Side-chain changes in a nanobody directed at a YolD-like protein

The target was the YolD-like protein of Paenibacillus larvae. The site examined was a surface of β-strands with adjoining loops and helical segments.

Target sequence: MDKNKDQTDHFFESTALTPELTKQILDKLQFEKLRRKKAIVTLHDQGLMHKAITESYRIHRPITLLIRLQTGETAEITGVVTGINQVLERIRMLHLNGMEWVPKDRIIGIKMELIS

Starting nanobody (VHH) sequence: EVQLVESGGGLVQAGGSLRLSCAASGFTLSGDDTDWYRQAPGKQRVVVASINRLGDTRYSNSVKGRFTISRDNAKNTVYLQMNSLKPEDTAVYYCAALVYLPDGFWITYWGQGTQVTVSS

Here is the predicted structure of the unmutated complex.
Amino acid sequence: MDKNKDQTDHFFESTALTPELTKQILDKLQFEKLRRKKAIVTLHDQGLMHKAITESYRIHRPITLLIRLQTGETAEITGVVTGINQVLERIRMLHLNGMEWVPKDRIIGIKMELIS
Amino acid sequence: EVQLVESGGGLVQAGGSLRLSCAASGFTLSGDDTDWYRQAPGKQRVVVASINRLGDTRYSNSVKGRFTISRDNAKNTVYLQMNSLKPEDTAVYYCAALVYLPDGFWITYWGQGTQVTVSS
């Protein structure tokens, strides 16, 4: 986080998505959807979830968000974090169906594959 | 038809106040997040205030203590009370609603914007 940017009211960090990087990320997500997965863990701790979000943003690692719906049911969004808005407490996800901002208060867990 | 309509913009002297309104039709604001953004000439559109589904509010550092976002669920309307206005607040102000669709993802609806001009 660049402390000097607080003086200019810049509110979020985002990945500069070129057509080439977007295709690379979408190809990775399509491959992830099709491949055999090893061990999957679900993170519920806020600190661990923050680290997973930050890692996805930094290295474009696919993650799956567990989202609380108003009905009490859980939905899943699988994608790569491409933006973090600290003021609004939202993250931007690029996934196979598009790109969207997700409120962090709706995120109740993060599923990810254990990497050995 | 889904619409967000901003109103209340205008010309005001520095130190003055304005109240912006964002009225929604075709959907209900109370279950989702609503934001105010602004875009100054030649600059990026940036968020200035937000109110979430629980009523929690967020503000950019440049407007904290001067602007207040609020929601009237009965009128399906979100407001931005702008006090102690400065020339650097001059911008087109946009209302945006972050809505969860039954298809399983969020979409942002945008209004057309309302001009706020603060003269020195």
């Amino acid at each position: 986080m660049d402390k000097n940017k607080d003086q200019t009211d810049h509110f979020f960090e985002s990945t500069a998505l070129t057509p080439e990087l977007t295709k690379q990320i979408l190809d990775k997500l399509q491959f992830e959807k099709l491949r055999r997965k090893k061990a999957i863990v679900t993170l519920h701790d806020q600190g661990l979830m923050h680290k997973a979000i930050t890692e996805s943003y930094r290295i474009h690692r696919p993650i799956t968000l567990l989202i609380r719906l108003q009905t009490g049911e859980t939905a899943e969004i699988t994608g790569v974090v491409t933006g973090i808005n600290q003021v609004l407490e939202r993250i931007r996800m690029l996934h196979l169906n598009g790109m969207e901002w997700v409120p962090k208060d709706r995120i109740i867990g993060i599923k990810m594959e254990l990497i050995s | 038809e889904v619409q967000l309509v901003e109103s209340g913009g205008g010309l005001v002297q520095a130190g003055g106040s304005l109240r912006l309104s964002c009225a929604a039709s075709g959907f209900t604001l109370s279950g989702d997040d609503t934001d105010w953004y602004r875009q100054a000439p030649g600059k990026q559109r940036v968020v200035v205030a937000s109110i979430n589904r629980l009523g929690d509010t967020r503000y950019s550092n440049s407007v904290k203590g001067r602007f207040t976002i609020s929601r009237d669920n009965a009128k399906n309307t979100v407001y931005l009370q702008m006090n102690s206005l400065k020339p650097e607040d001059t911008a087109v102000y946009y209302c945006a609603a972050l809505v969860y669709l039954p298809d399983g993802f969020w979409i942002t609806y945008w209004g057309q914007g309302t001009q706020v001009t603060v003269s020195s």

All structures and binding outcomes here were predicted by computation, and none was measured. Numbering is sequential along each chain and follows no antibody scheme. Every change was made in the nanobody, and each variant was compared with the template, the best design up to that point.

1. The first variant carried Asp32→Glu/Arg53→Glu/Tyr59→Val/Trp106→Met, spanning all three binding loops (CDR1, CDR2 and CDR3). The starting design had no reliable placement on the target, so the old residues had no assignable contacts. Computed binding went down. The variant could not be placed reliably either, which left the cause unknown.

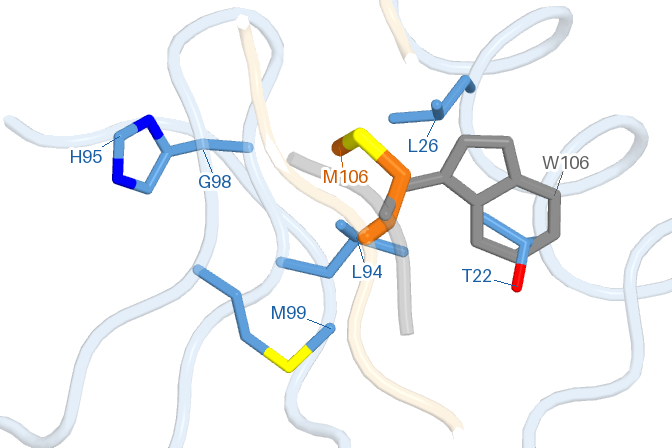
Trp106→Met, with the old binder overlaid on the new pose, the old side chain gray, the new one orange, and target residues including Leu94, His95 and Met99 blue. Each close-up shows one of several predicted models, with close polar atoms joined by dashes; the text follows the consensus of the predictions, so the two can differ.

2. Asn52→Gly/Arg53→His/Leu98→Met/Tyr100→Phe altered CDR2 and CDR3 of the starting design, again at residues without known partners. The variant was predicted to bind more weakly. Its position remained too uncertain to suggest why.

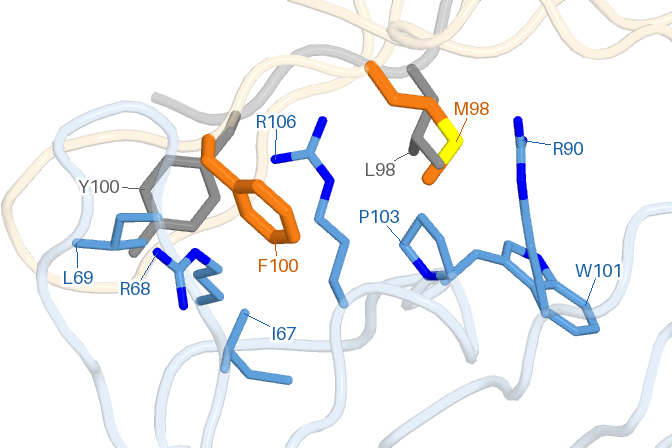
Leu98→Met/Tyr100→Phe with target Leu69, Arg90, Trp101 and Pro103.

3. Asp33→Trp/Arg58→Lys put a large aromatic ring in place of a CDR1 acid and exchanged one basic residue for another in CDR2. The pair was computed to be unfavorable. No dependable contacts emerged to explain this, and the starting design remained the template.

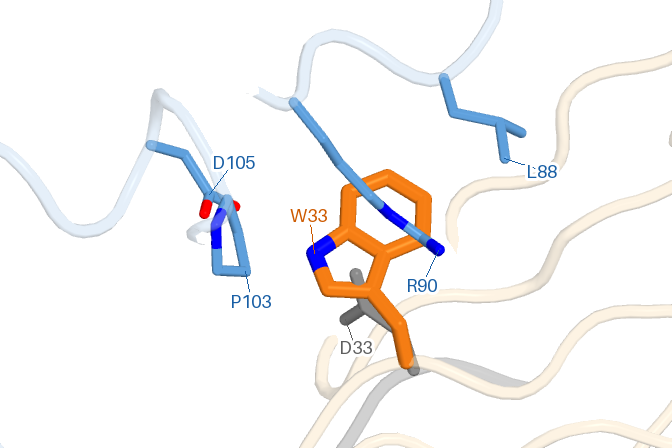
Asp33→Trp with target Leu88, Arg90, Pro103 and Asp105.

4. Asp32→Tyr/Asp33→Pro replaced neighboring CDR1 acids, neither with a defined partner. The modelled interaction got stronger, and this variant became the template. The nanobody now took a definite position: Tyr32 hydrogen-bonded to target Gln70 and lay against it, while Pro33 rested on target Arg90 and Pro103. Proline may have stiffened the loop while supplying a compact nonpolar surface, although its contribution could not be separated from that of tyrosine.

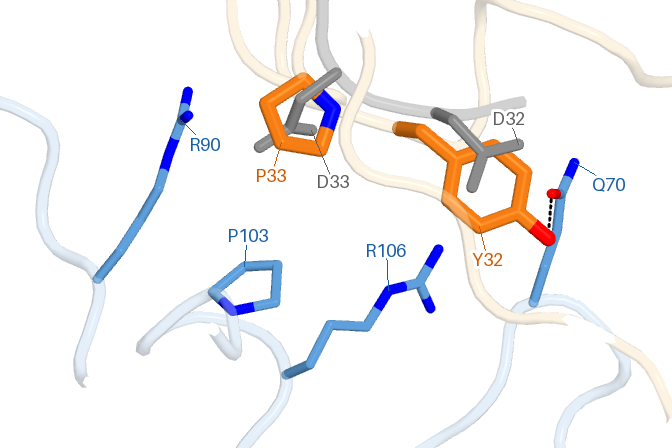
Asp32→Tyr/Asp33→Pro with target Gln70, Arg90 and Pro103.

5. Leu98→Phe/Trp106→Ala enlarged one CDR3 side chain and truncated another. Leu98 had nestled against target Arg90, Trp101 and Pro103. Trp106 had covered target Glu100, Val102, Pro103 and Arg106, with a backbone hydrogen bond to Glu100. Computed binding fell sharply, and the complex lost its defined arrangement. Removal of the broad indole surface, crowding at position 98, or both could have been responsible.

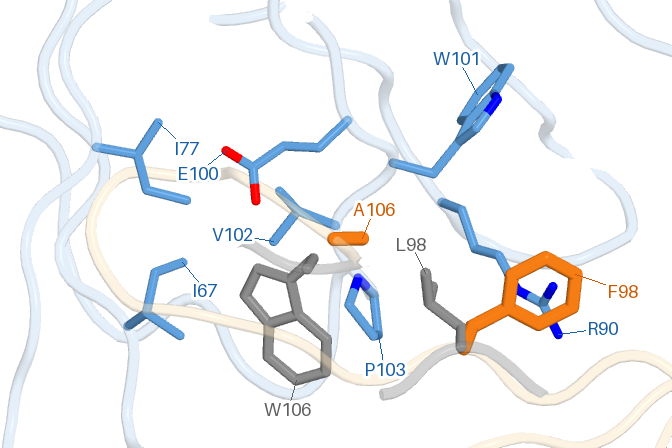
Leu98→Phe/Trp106→Ala, overlaid on the earlier pose, with target Arg90, Glu100, Trp101 and Pro103.

6. Gly31→Trp/Tyr32→Leu/Asp35→Phe/Phe105→Lys mainly concerned CDR1. The Gly31 backbone had hydrogen-bonded to target Arg106, Tyr32 had engaged target Gln70, and Asp35 had formed a salt bridge with target Arg90. In CDR3, Phe105 had leaned on target His95 and Asn97. The variant was predicted to bind far more weakly and had no trustworthy placement. Loss of the salt bridge was one plausible cause, and the added bulk at position 31 another.

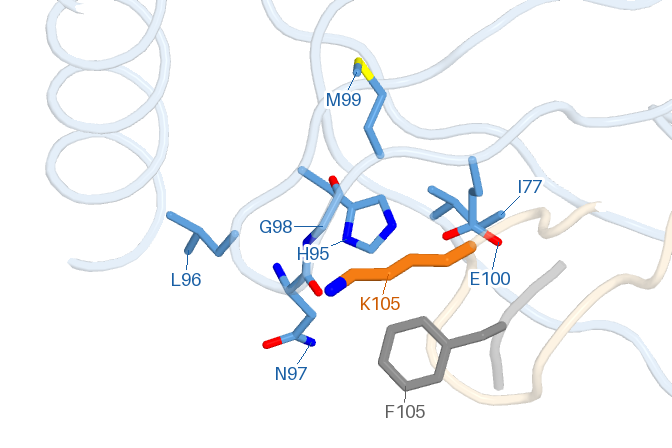
Phe105→Lys, overlaid on the earlier pose, with target His95, Asn97 and Glu100.

7. Asp56→Asn/Phe105→Lys neutralized a CDR2 acid that had no persistent target contact and replaced the ring lying on target His95 and Asn97. The changes were predicted to boost binding, and both were carried forward. Asn56 still had no steady partner, Lys105 only grazed target Asn97 and Glu100, and framework Val46 now met target Asp6. A more positive charge near target Glu100 may have helped, but the contacts gave no clear explanation. Lys105 alone was thus unlikely to account for variant 6.

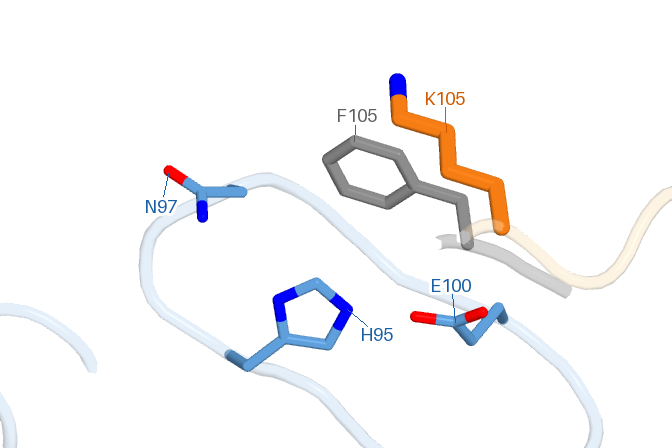
Phe105→Lys with target His95, Asn97 and Glu100.

8. Tyr32→Phe/Arg53→Trp removed the hydroxyl from the partner of target Gln70 and a positive charge from CDR2. Arg53 had held target Asp105 through packing, a salt bridge and a hydrogen bond to its backbone, despite lying near the like charge of target Arg106. The modelled interaction got much weaker. The nanobody shifted and Val46 left target Asp6. Phe32 merely brushed target Gln70, while Trp53 hydrogen-bonded to target Asp105 and lay against Arg106. These contacts apparently did not repay the lost salt bridge and tyrosine hydrogen bond.

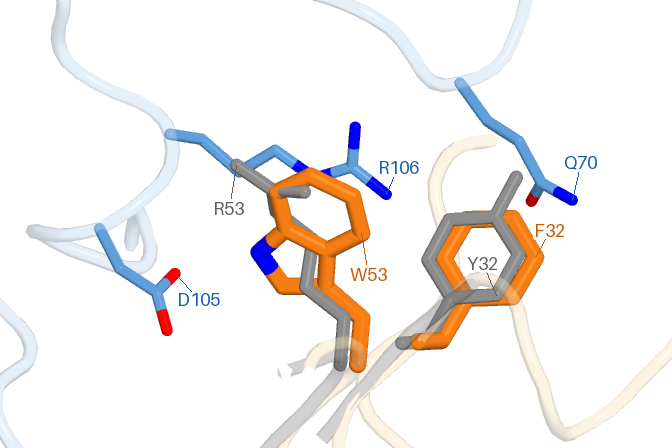
Tyr32→Phe/Arg53→Trp with target Gln70, Asp105 and Arg106.

9. Asn52→Gln/Leu54→Thr lay in CDR2, where Asn52 had hydrogen-bonded to target Asp105 and Leu54 had scarcely reached it. Computed binding was essentially unchanged, and the template was kept. In a shifted complex, Gln52 lightly touched target Leu88 and Asp105, Thr54 stayed marginal, and Val46 lost target Asp6. The hydrogen bond from Asn52 therefore seemed dispensable.

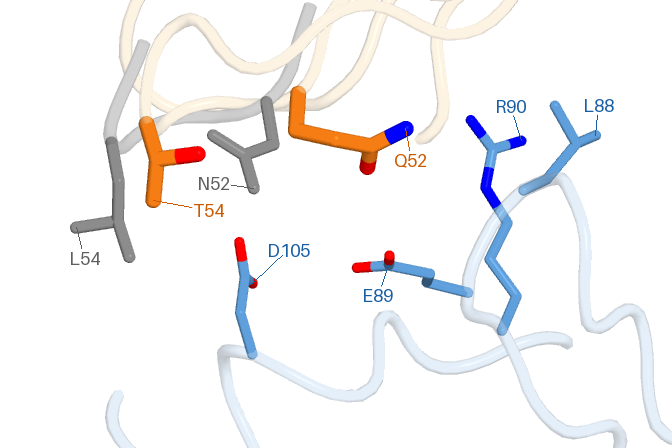
Asn52→Gln/Leu54→Thr with target Leu88 and Asp105.

10. Gly31→Thr/Arg58→Asn replaced the CDR1 glycine whose backbone bonded to target Arg106 and the CDR2 arginine that formed a salt bridge with target Glu89. The pair was predicted to diminish binding. Thr31 kept the backbone bond and added a hydrogen bond to target Gln70, while Asn58 lay against target Val87 and bonded to its backbone. Framework Ser60 and Asn61 reached target Asp9 as Val46 left target Asp6. The lost charge pair may have outweighed the new polar contacts.

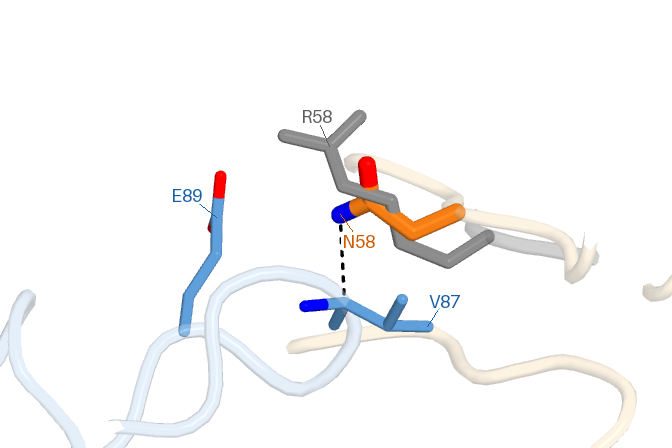
Arg58→Asn with target Val87 and Glu89.

11. Tyr32→Ser/Asp35→Glu/Leu98→Val/Tyr100→Phe involved the CDR1 partners of target Gln70 and Arg90, the leucine beside target Trp101, and a CDR3 tyrosine resting on target Leu69. Computed binding dropped steeply, leaving no well-defined complex. Although glutamate preserved the charge, its extra length may have spoiled the salt bridge, and the smaller serine and valine may have left gaps.

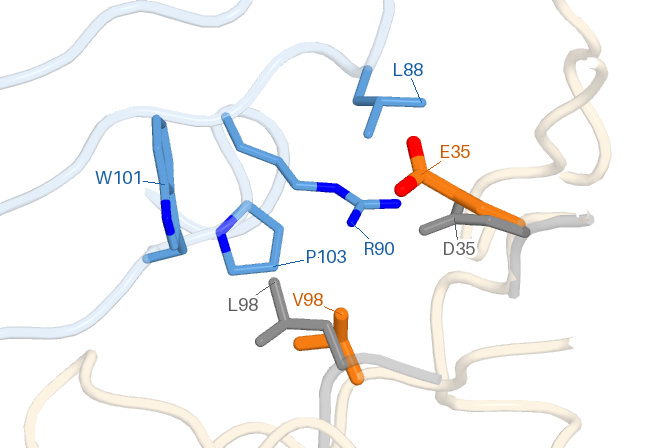
Asp35→Glu/Leu98→Val, overlaid on the earlier pose, with target Arg90, Trp101 and Pro103.

12. Asp35→Tyr/Trp106→Tyr replaced the acid paired with target Arg90 and the indole lying across target Glu100, Val102, Pro103 and Arg106. The combination was computed to be strongly unfavorable, and new contacts could not be assigned. Tyrosine has neither the charge of aspartate nor the breadth of tryptophan, and either deficit could have mattered.

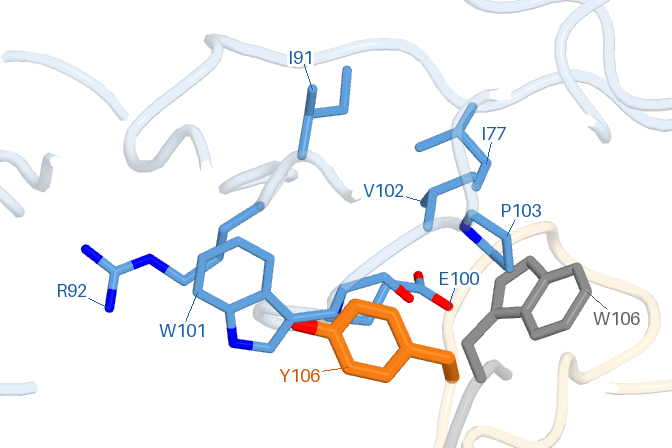
Trp106→Tyr, overlaid on the earlier pose, with target Glu100, Val102 and Pro103.

13. Leu98→Ile/Tyr100→Arg altered the CDR3 leucine that met target Arg90, Trp101 and Pro103, and the tyrosine on target Leu69. This variant was predicted to bind much more weakly, with no secure orientation. Isoleucine branches nearer the backbone and may have fitted poorly, while arginine probably made a poor partner for the nonpolar target leucine.

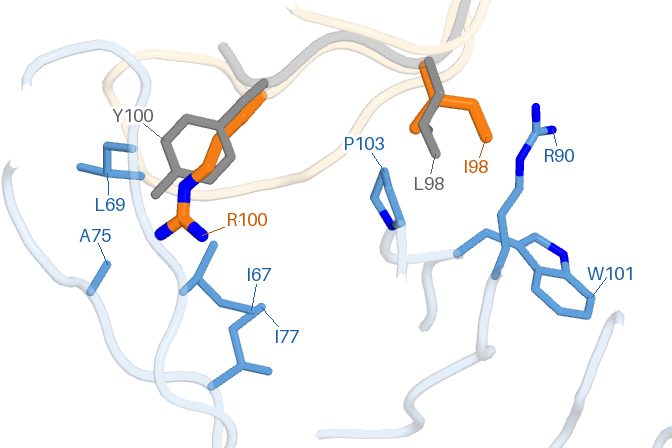
Leu98→Ile/Tyr100→Arg with target Leu69, Arg90, Trp101 and Pro103.

14. Pro33→Asp/Asn52→Arg/Leu101→Glu/Trp106→Tyr spanned all three loops. Pro33 and Trp106 had both pressed on target Pro103 and its surroundings, Asn52 had bonded to target Asp105, and Leu101 had lacked a lasting contact. The modelled interaction weakened greatly, and its geometry became uncertain. Reversing part of variant 4 and shrinking the ring at position 106 were plausible causes, though neither was isolated.

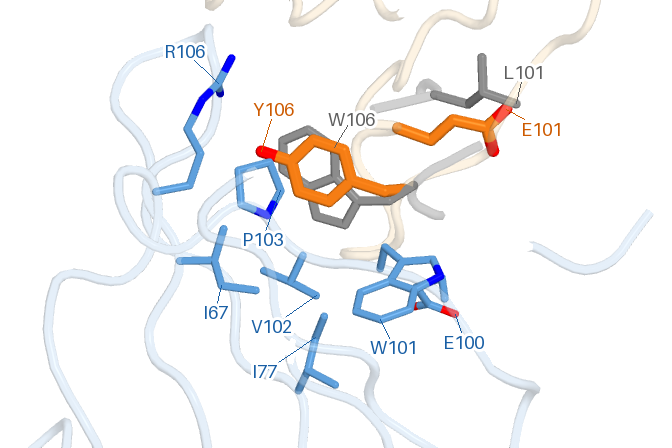
Leu101→Glu/Trp106→Tyr with target Glu100, Pro103 and Arg106.

15. Gly31→Asn/Asn52→Gln/Asp103→Ser/Ile107→Val changed the residues hydrogen-bonded to target Arg106 and Asp105, along with two CDR3 residues lacking steady partners. The variant was predicted to bind more tightly and became the template. Asn31 retained the backbone bond to target Arg106 and added packing and a hydrogen bond to target Gln70. Gln52 skimmed target Leu88, Arg90 and Asp105, while Ser103 and Val107 found no stable contact. The nanobody shifted, so that Val46 no longer packed against target Asp6, nor Arg53 against target Asp105. Since Gln52 had appeared in the neutral variant 9, Asn31 was a likelier contributor, though the CDR3 changes could have acted indirectly.

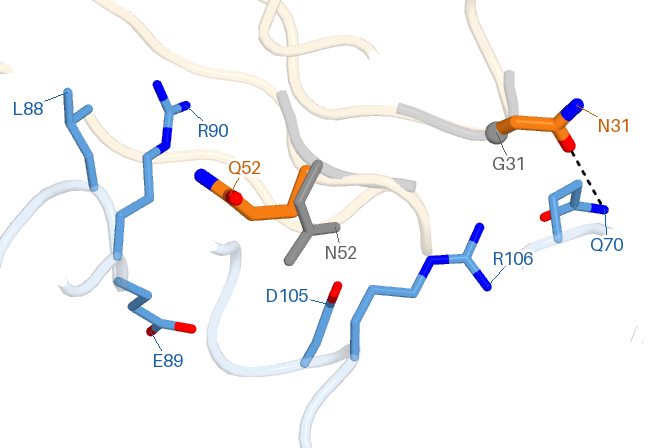
Gly31→Asn/Asn52→Gln with target Gln70, Leu88, Asp105 and Arg106.

16. Ser50→Phe/Gln52→Ile/Lys105→Arg/Trp106→His altered CDR2 and CDR3. Ser50 and Gln52 had made glancing contact around target Leu88 and Arg90, as had Lys105 with target Glu100. Trp106 had covered target Glu100, Pro103 and Arg106, with its backbone bonded to Glu100. Computed binding went down sharply, and no reliable arrangement remained. The smaller histidine may have sacrificed packing, and phenylalanine may have crowded the interface.

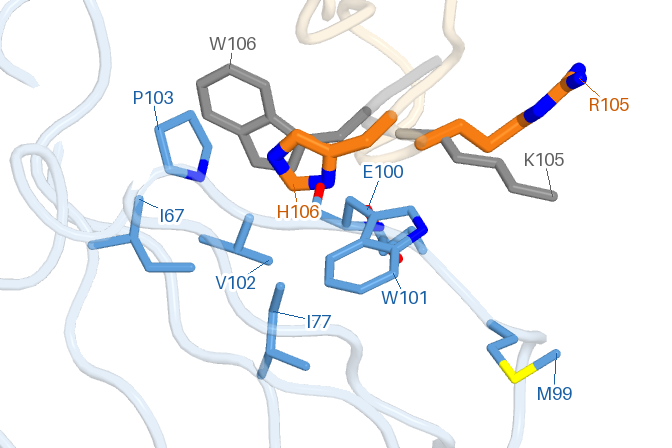
Lys105→Arg/Trp106→His, overlaid on the earlier pose, with target Glu100, Val102 and Pro103.

Variant 15 was the best design overall, combining Gly31→Asn/Asp32→Tyr/Asp33→Pro/Asn52→Gln/Asp56→Asn/Asp103→Ser/Phe105→Lys/Ile107→Val. It was predicted to bind far more tightly than the starting design, with moderate confidence in the modelled interface.

Final sequence: EVQLVESGGGLVQAGGSLRLSCAASGFTLSNYPTDWYRQAPGKQRVVVASIQRLGNTRYSNSVKGRFTISRDNAKNTVYLQMNSLKPEDTAVYYCAALVYLPSGKWVTYWGQGTQVTVSS

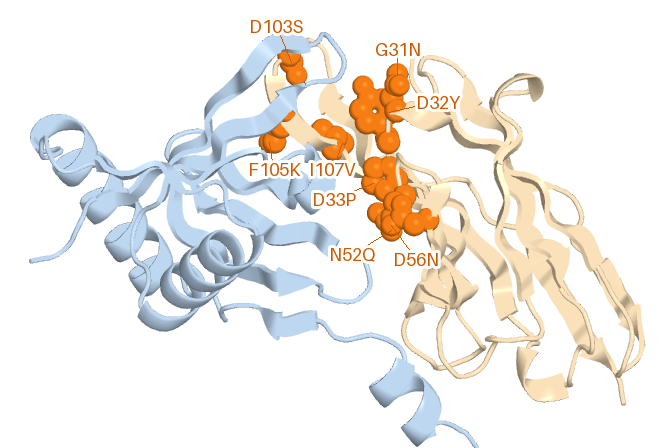
The whole final complex, with the target pale blue, the nanobody pale orange, and side chains that differ from the start as orange spheres.

For this target, the predictions favored a nonpolar center flanked by complementary charges. The center comprised the nanobody's compact Pro33, aliphatic Leu98 and broad Trp106 around target Pro103, with aromatic Tyr100 on target Leu69. The nanobody's Asp35, Arg53 and Arg58 paired with target Arg90, Asp105 and Glu89, respectively. Polar residues completed the surface: Asn31 met target Gln70 and Arg106, and framework Ser60, Asn61 and Ser62 met target Asp9. Tyr32 was retained, although it was not among the main final contacts.

Nanobody positions 52, 54, 56, 103, 105 and 107 tolerated at least some substitution. The predictions argued against shrinking Trp106, reshaping Leu98, replacing Tyr100 or disturbing the salt bridges, even with chemically similar residues. Because changes always came in groups, these preferences were inferences, best supported at positions 98 and 106, where every replacement accompanied weaker computed binding.